The target is the bacterial CRISPR-associated endoribonuclease Cas2.

Target sequence: MRVLLFFDLPMETPKERYFYNRFRRSLLKEGFIMQQKSVYTKLALNSSSVNLIKSRIKKDLPPNGLVQVLVVTERQFSSVDTFIGEVHYSNLDSTDRLIIL

Starting nanobody, numbered sequentially along the chain: QVQLQESGGGLVQAGGSLRLSCAASGSIAGLSRVGWYRQAPGKLRELVAAIYLNGNTYYADSVKGRFTISRDNAKNTVYLQMNSLKAEDTAVYYCNARRLSLAGMSEYWGQGTQVTVSS

Folding the sequences together gives this model.
């Protein structure tokens, strides 16, 4: 299984940027991989692992914005570019953690 | 592609009200955020209000309590109700939308609508 996490968070004030960066660092610390800006993924072995991952995400949620979580099979993930746009694999070879957008 | 069309701008006296509309050419149900920016002459563009897909809202401090953002998914339209208007609210107002996908975040912009608040 693969856990997909999408977020759209406010960054207009210094306080909002603090929570934005804190949440992003928390995802990386939990073993999420940045797929694109605002799109993170993590491999999960089973449903119990998915529940633990979701629980940890809920503990560090930013105070405002949108966070969405989708769980897919590995087969579904391998076909993802069919429906919701291109996956930019160049992010896997770059310093995406340092991308300023 | 999503195209955004603003309407409802115009001239209003201080203390008055306007309602801006942002109509989308496609469904807004899949957009992570729809919001309003404004830009006055000689000023930077600023986010005024936004509504997220989950219903969460954002308001700039300068408009809290006076402006209300709302969404009608059936009409693919987002509204900004602007009450107690002040001269400092004079600006071009732009509708902005964001879409999340595995390709990242995409942004879409309207052409803008002028709001002028006379003293």
């Amino acid at each position: 299984m693969r856990v997909l996490l999408f977020f759209d968070l406010p960054m207009e004030t210094p306080k909002e940027r603090y929570f934005y960066n804190r949440f992003r660092r928390s995802l990386l610390k939990e073993g999420f991989i940045m797929q694109q800006k605002s799109v993170y993924t993590k491999l999960a072995l089973n449903s119990s692992s998915v529940n633990l991952i979701k629980s940890r995400i809920k503990k560090d949620l930013p105070p405002n914005g949108l966070v969405q979580v989708l769980v897919v099979t590995e087969r579904q993930f391998s076909s993802v570019d069919t429906f919701i746009g291109e996956v930019h694999y160049s992010n896997l070879d770059s310093t995406d953690r340092l991308i300023i957008l | 592609q999503v195209q955004l069309q603003e309407s409802g701008g115009g001239l209003v006296q201080a203390g008055g009200s306007l309602r801006l509309s942002c109509a989308a050419s496609g469904s807004i149900a899949g957009l992570s955020r729809v919001g309003w920016y404004r830009q006055a002459p000689g000023k930077l563009r600023e986010l005024v209000a936004a509504i997220y897909l989950n219903g969460n809202t954002y308001y700039a401090d300068s408009v809290k309590g006076r402006f209300t953002i709302s969404r009608d998914n059936a009409k693919n339209t987002v509204y900004l109700q602007m009450n107690s208007l002040k001269a400092e609210d004079t600006a071009v107002y732009y509708c902005n939308a964001r879409r999340l996908s595995l390709a990242g975040m995409s942004e879409y912009w309207g052409q803008g609508t002028q709001v002028t608040v006379s003293s």

All structures and binding effects here are computed, and only experiments could confirm them.

Step 1. In the nanobody's CDR3, S101 grazes the target's F6 and V39. What does the larger, hydrophobic side chain of S101->L do?

Prediction: The variant is expected to be a much weaker binder, so the starting design remains the baseline. No reliable binding arrangement emerges, leaving no contacts to explain the loss.

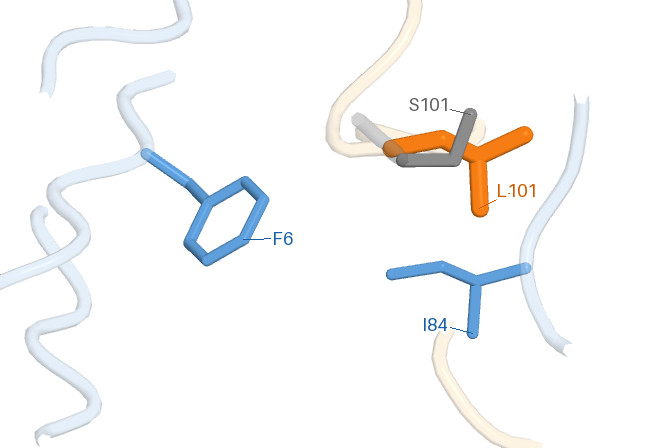
S101->L overlaid on the earlier pose near target F6 and I84, with the old side chain gray, the new one orange and target residues blue. Only one of the repeated predictions is pictured each time, with dashes for its possible hydrogen bonds; a bond that most other predictions lack is treated as absent in the text.

Step 2. In CDR2, N56 hydrogen-bonds to the backbone of target G65, and Y58 rests against target E12. How do N56->W and Y58->W fare together?

Prediction: The calculation strongly favors the pair, which becomes the baseline. W56 lies against target P10, N64 and G65 and hydrogen-bonds to N64. W58 keeps the E12 contact and adds a hydrogen bond to target E16. Tryptophan offers both a broad ring and an NH donor, which probably suits this partly polar surface, though neither mutation can be credited alone.

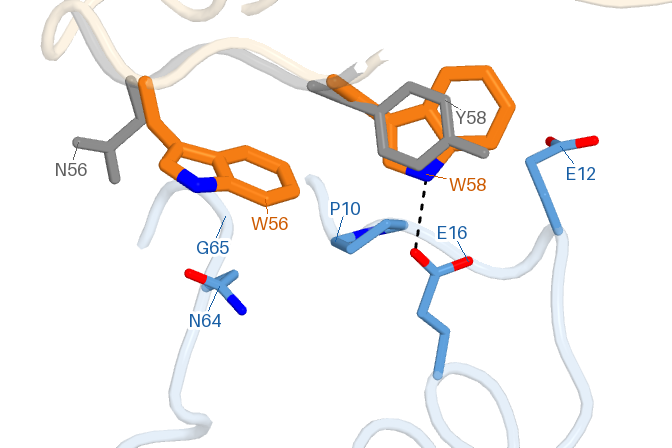
N56->W and Y58->W beside target P10, E12, E16, N64 and G65.

Step 3. The binder's W56 now covers target P10, N64 and G65, while its neighbor T57 has no lasting target contact. What follows from W56->T with T57->I?

Prediction: Predicted affinity is lower, and the baseline stays. T56 reaches only N64, and I57 makes no consistent contact. The binder's Y52 picks up target L66, and W58 settles against P10 and E16, but these gains apparently cannot replace the lost ring. I57 may share the blame.

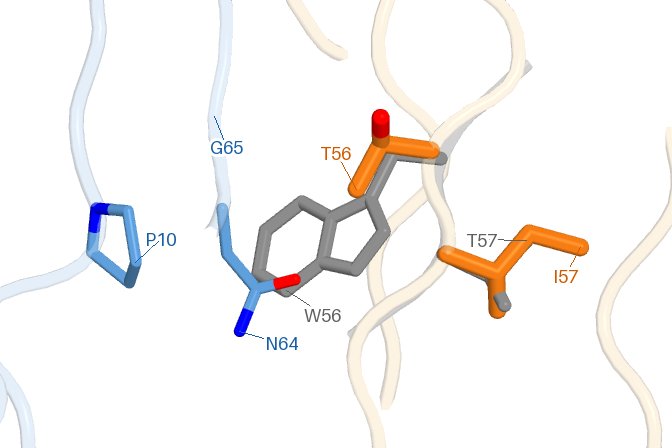
W56->T and T57->I with target P10, N64 and G65.

Step 4. N54 in CDR2 hydrogen-bonds to the target's G65 backbone and touches L66, while L100 in CDR3 sits against target F6 and F7. What about N54->Y plus L100->D?

Prediction: The pair is heavily disfavored and is dropped. The model cannot place this binder with confidence. A carboxylate may be ill suited to a hydrophobic contact close to the target's acidic D8, and tyrosine may be too bulky at 54, but the effects cannot be separated.

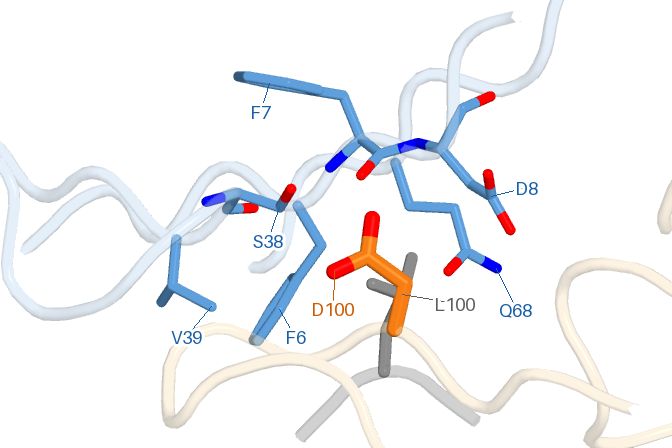
L100->D overlaid on the earlier pose among target F6, F7, D8, S38, V39 and Q68.

Step 5. The binder's W56 spans target P10, N64 and G65, and S101 lightly touches target F6 and V39. How does W56->S combine with S101->L?

Prediction: A much weaker binder is expected, so neither mutation is kept. The nanobody shifts on the target, with S56 only brushing G65 and W58 picking up P10. L101 in the binder makes no more contact than serine did. Losing the ring at 56 plausibly contributes, with leucine offering nothing in return.

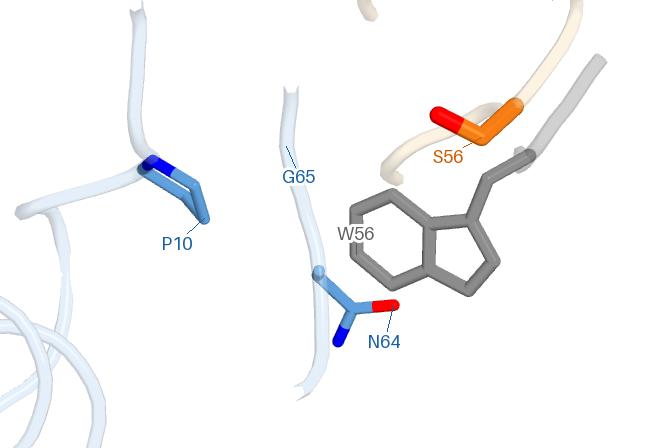
W56->S near target P10, N64 and G65.

Step 6. R98 in CDR3 forms a salt bridge with target D8. What happens when R98->K, which preserves the charge, accompanies W56->S at the contact with target P10, N64 and G65?

Prediction: Predicted affinity falls sharply, and the baseline is unchanged. The modelled complex is too uncertain to read. Lysine may not reproduce arginine's reach and hydrogen-bonding geometry, but W56->S could account for the loss by itself.

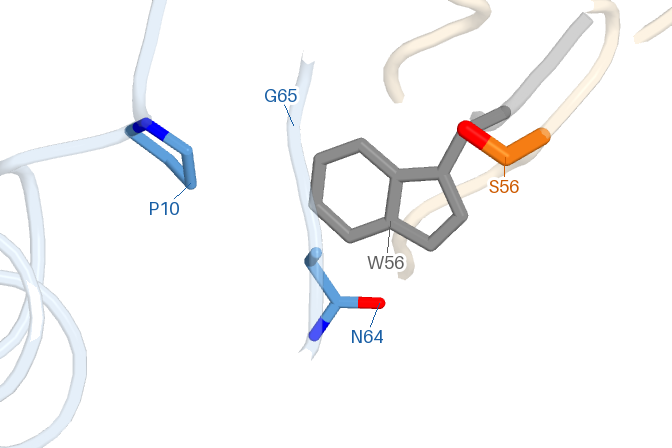
W56->S shown with target P10, N64 and G65.

Step 7. S32 in CDR1 sits against target D8 and hydrogen-bonds to it, while L53 in CDR2 leans on target L66. What comes of S32->N and L53->S?

Prediction: The calculation strongly disfavors them, and both are discarded. N32 contacts L66 in place of D8, and S53 only skims target L66 and Q68. Either the lost hydrogen bond or the shortened side chain at 53 could be responsible.

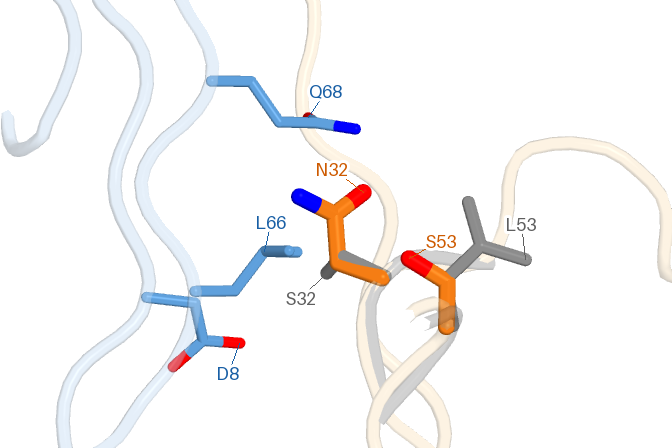
S32->N and L53->S near target D8, L66 and Q68, with the old binder overlaid on the new pose.

Step 8. The binder's S32 bonds to target D8, and A103 in CDR3 makes slight contact with target Q36. What is the effect of two aromatic mutations, S32->Y and A103->F?

Prediction: This variant is expected to bind far more weakly and is set aside. It yields no trustworthy placement. Serine's close fit against D8 may leave no room for a ring, although F103 could also be at fault.

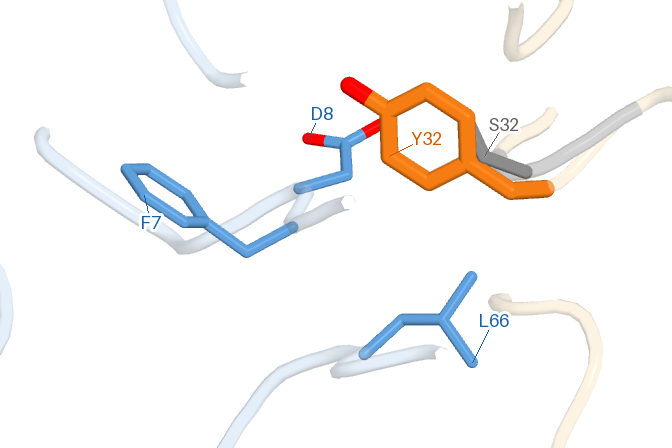
S32->Y overlaid on the earlier pose beside target F7, D8 and L66.

Step 9. G104 in CDR3 brushes the target's Q36, K37 and V39. How does G104->E change things?

Prediction: Predicted affinity is much lower, so glycine stays. E104 lies against target I84, with no salt bridge to K37, and the binder's S101 gains a backbone hydrogen bond to Q36. These contacts do not explain the drop; the loop may need glycine's small size or flexibility.

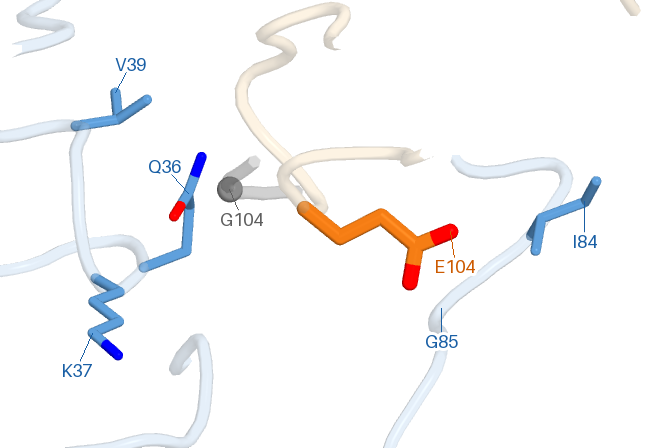
G104->E with target Q36, K37, V39, I84 and G85.

Step 10. Y52 in CDR2 rests on target D8 and G65. What does Y52->E do?

Prediction: The mutation is strongly disfavored and is not kept. No convincing complex is found. It removes an aromatic surface and would put a negative charge beside D8, so lost packing and repulsion are both plausible causes.

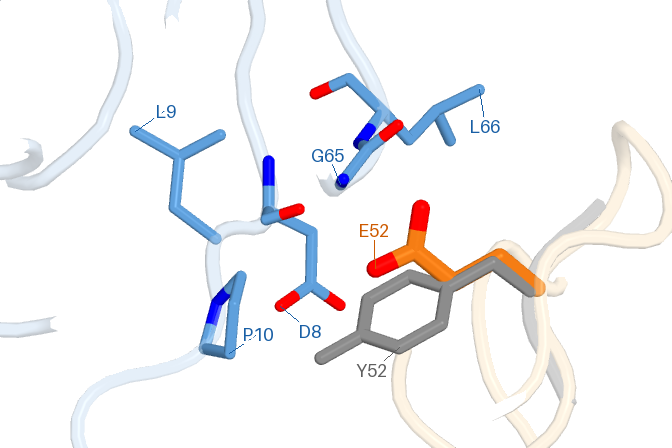
Y52->E overlaid on the earlier pose near target D8, L9, P10, G65 and L66.

Step 11. The binder's N54 touches target L66 and hydrogen-bonds to the G65 backbone. How does the hydrophobic mutation N54->I compare?

Prediction: A weaker binder is expected, and the baseline holds. I54 still meets L66 but loses the hydrogen bond. That loss need not be the cause, since a bulky, beta-branched residue may simply fit this part of the loop poorly.

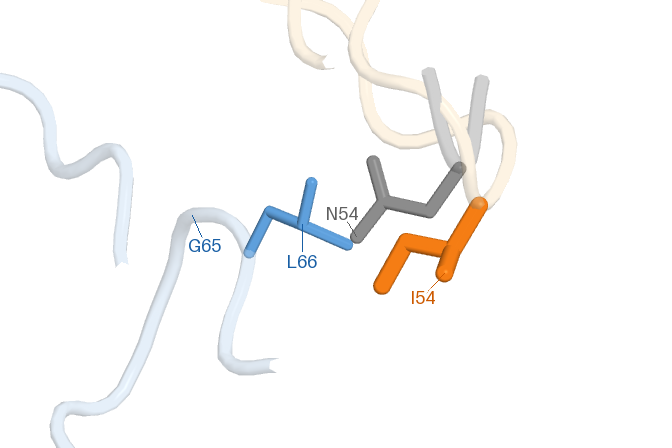
N54->I next to target G65 and L66.

Step 12. In the baseline carrying W56 and W58, S101 still just grazes target F6 and V39. What does S101->L do alone in this setting?

Prediction: Predicted affinity is lower, though the drop is smaller than in step 1, and serine is retained. Leucine makes the same faint contacts, so its extra hydrophobic surface appears to go unused. The contacts do not show why it is worse.

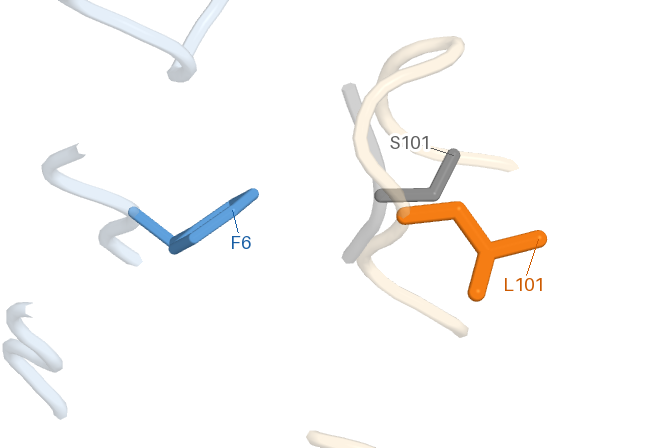
S101->L beside target F6.

Step 13. The binder's W56 lies over target P10, N64 and G65, and G104 sits lightly against target Q36, K37 and V39. What results from W56->Q with G104->V?

Prediction: The pair is disfavored by a wide margin and is left behind. Its position on the target is unresolved. The result fits the earlier losses on replacing either W56 or G104, without showing which matters more here.

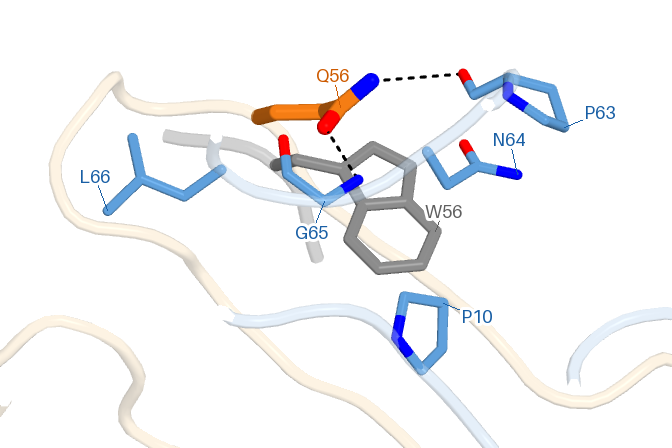
W56->Q with target P10, P63, N64, G65 and L66.

Step 14. What if N54->G removes the binder side chain that touches target L66 and bonds to the G65 backbone?

Prediction: Predicted affinity is about the same, and the baseline keeps N54. G54 has only marginal contact with L66 and no hydrogen bond to G65. That bond therefore seems dispensable, and the trouble with isoleucine more likely lay in its shape or backbone preferences.

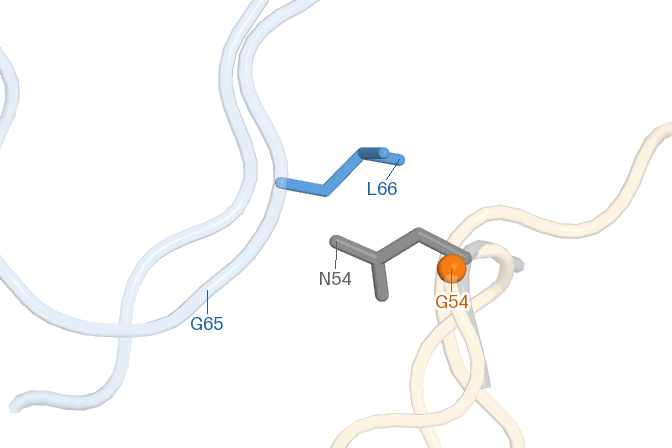
N54->G near target G65 and L66.

Step 15. L53 in CDR2 makes a hydrophobic contact with target L66. How does the polar mutation L53->Q fare?

Prediction: It is favored by the calculation and joins the baseline. Q53 keeps the L66 contact and adds a hydrogen bond to target Q68. Glutamine seems long enough to pack like leucine while offering an amide to a polar neighbor, a combination the short serine of step 7 did not provide.

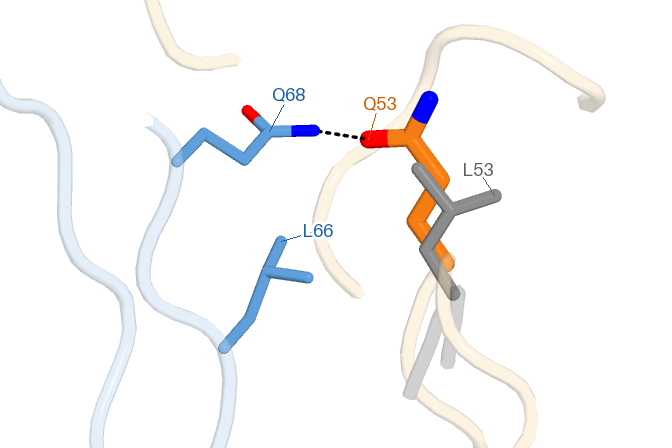
L53->Q with target L66 and Q68.

Step 16. L102 in CDR3 nestles against the target's L4, F6 and V80. What happens with the larger side chain of L102->W?

Prediction: The variant is expected to be a stronger binder and becomes the baseline. W102 no longer packs against F6, but keeps L4 and V80, reaches target Q35, V39, T41, F77, Y89 and L92, and makes a backbone hydrogen bond to target D93. Elsewhere, the binder's N54 bonds to the backbone of target L101, and its L100 meets target D8. The ring probably fills a largely hydrophobic pocket that leucine only partly occupied.

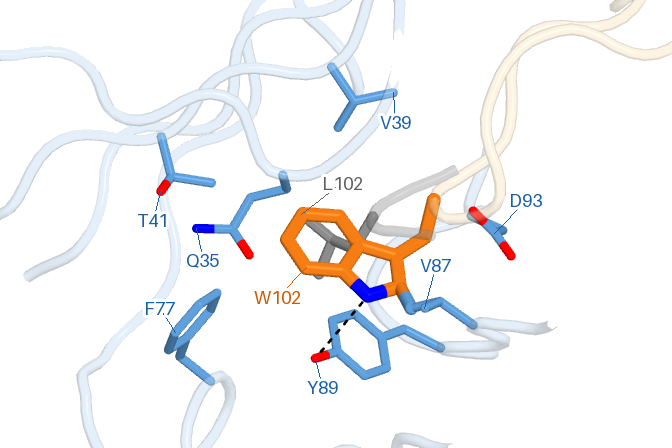
L102->W among target Q35, V39, T41, F77, V87, Y89 and D93.

The best design overall carries L53->Q, N56->W, Y58->W and L102->W. Its predicted affinity is much higher than the starting nanobody's, and its interface is modelled with confidence.

Final sequence: QVQLQESGGGLVQAGGSLRLSCAASGSIAGLSRVGWYRQAPGKLRELVAAIYQNGWTWYADSVKGRFTISRDNAKNTVYLQMNSLKAEDTAVYYCNARRLSWAGMSEYWGQGTQVTVSS

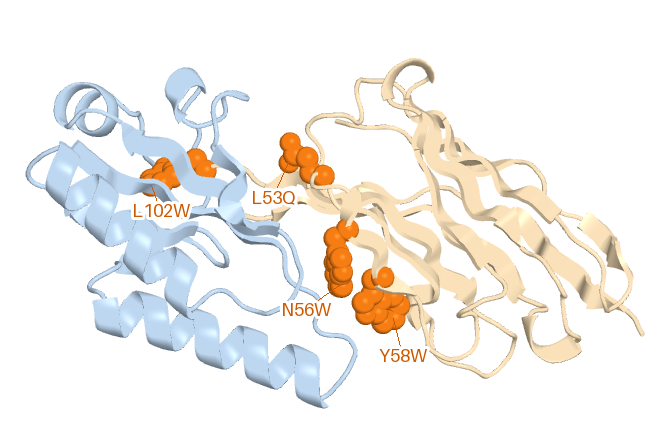
The whole final complex, with the target pale blue, the binder pale orange and the side chains that differ from the start as orange spheres.

The predictions favor a binder that surrounds target D8 with a small hydroxyl at 32, an aromatic ring at 52 and arginine at 98, although only position 52 was changed in isolation. In CDR3, they favor leucine at 100 against target F6 and F7, and a large aromatic at 102 for the pocket lined by target L4, V39, F77, V80, Y89 and L92. In CDR2, they favor side chains that both pack and hydrogen-bond: glutamine at 53 for target L66 and Q68, and the tryptophan pair at 56 and 58 for target P10, N64, G65, E12 and E16.

The calculations disfavor variants that bring acidic residues near target D8, shrink W56, put leucine at binder position 101 or replace G104. Binder position 54 tolerates asparagine or glycine, while the variants with bulkier residues there have lower predicted affinity.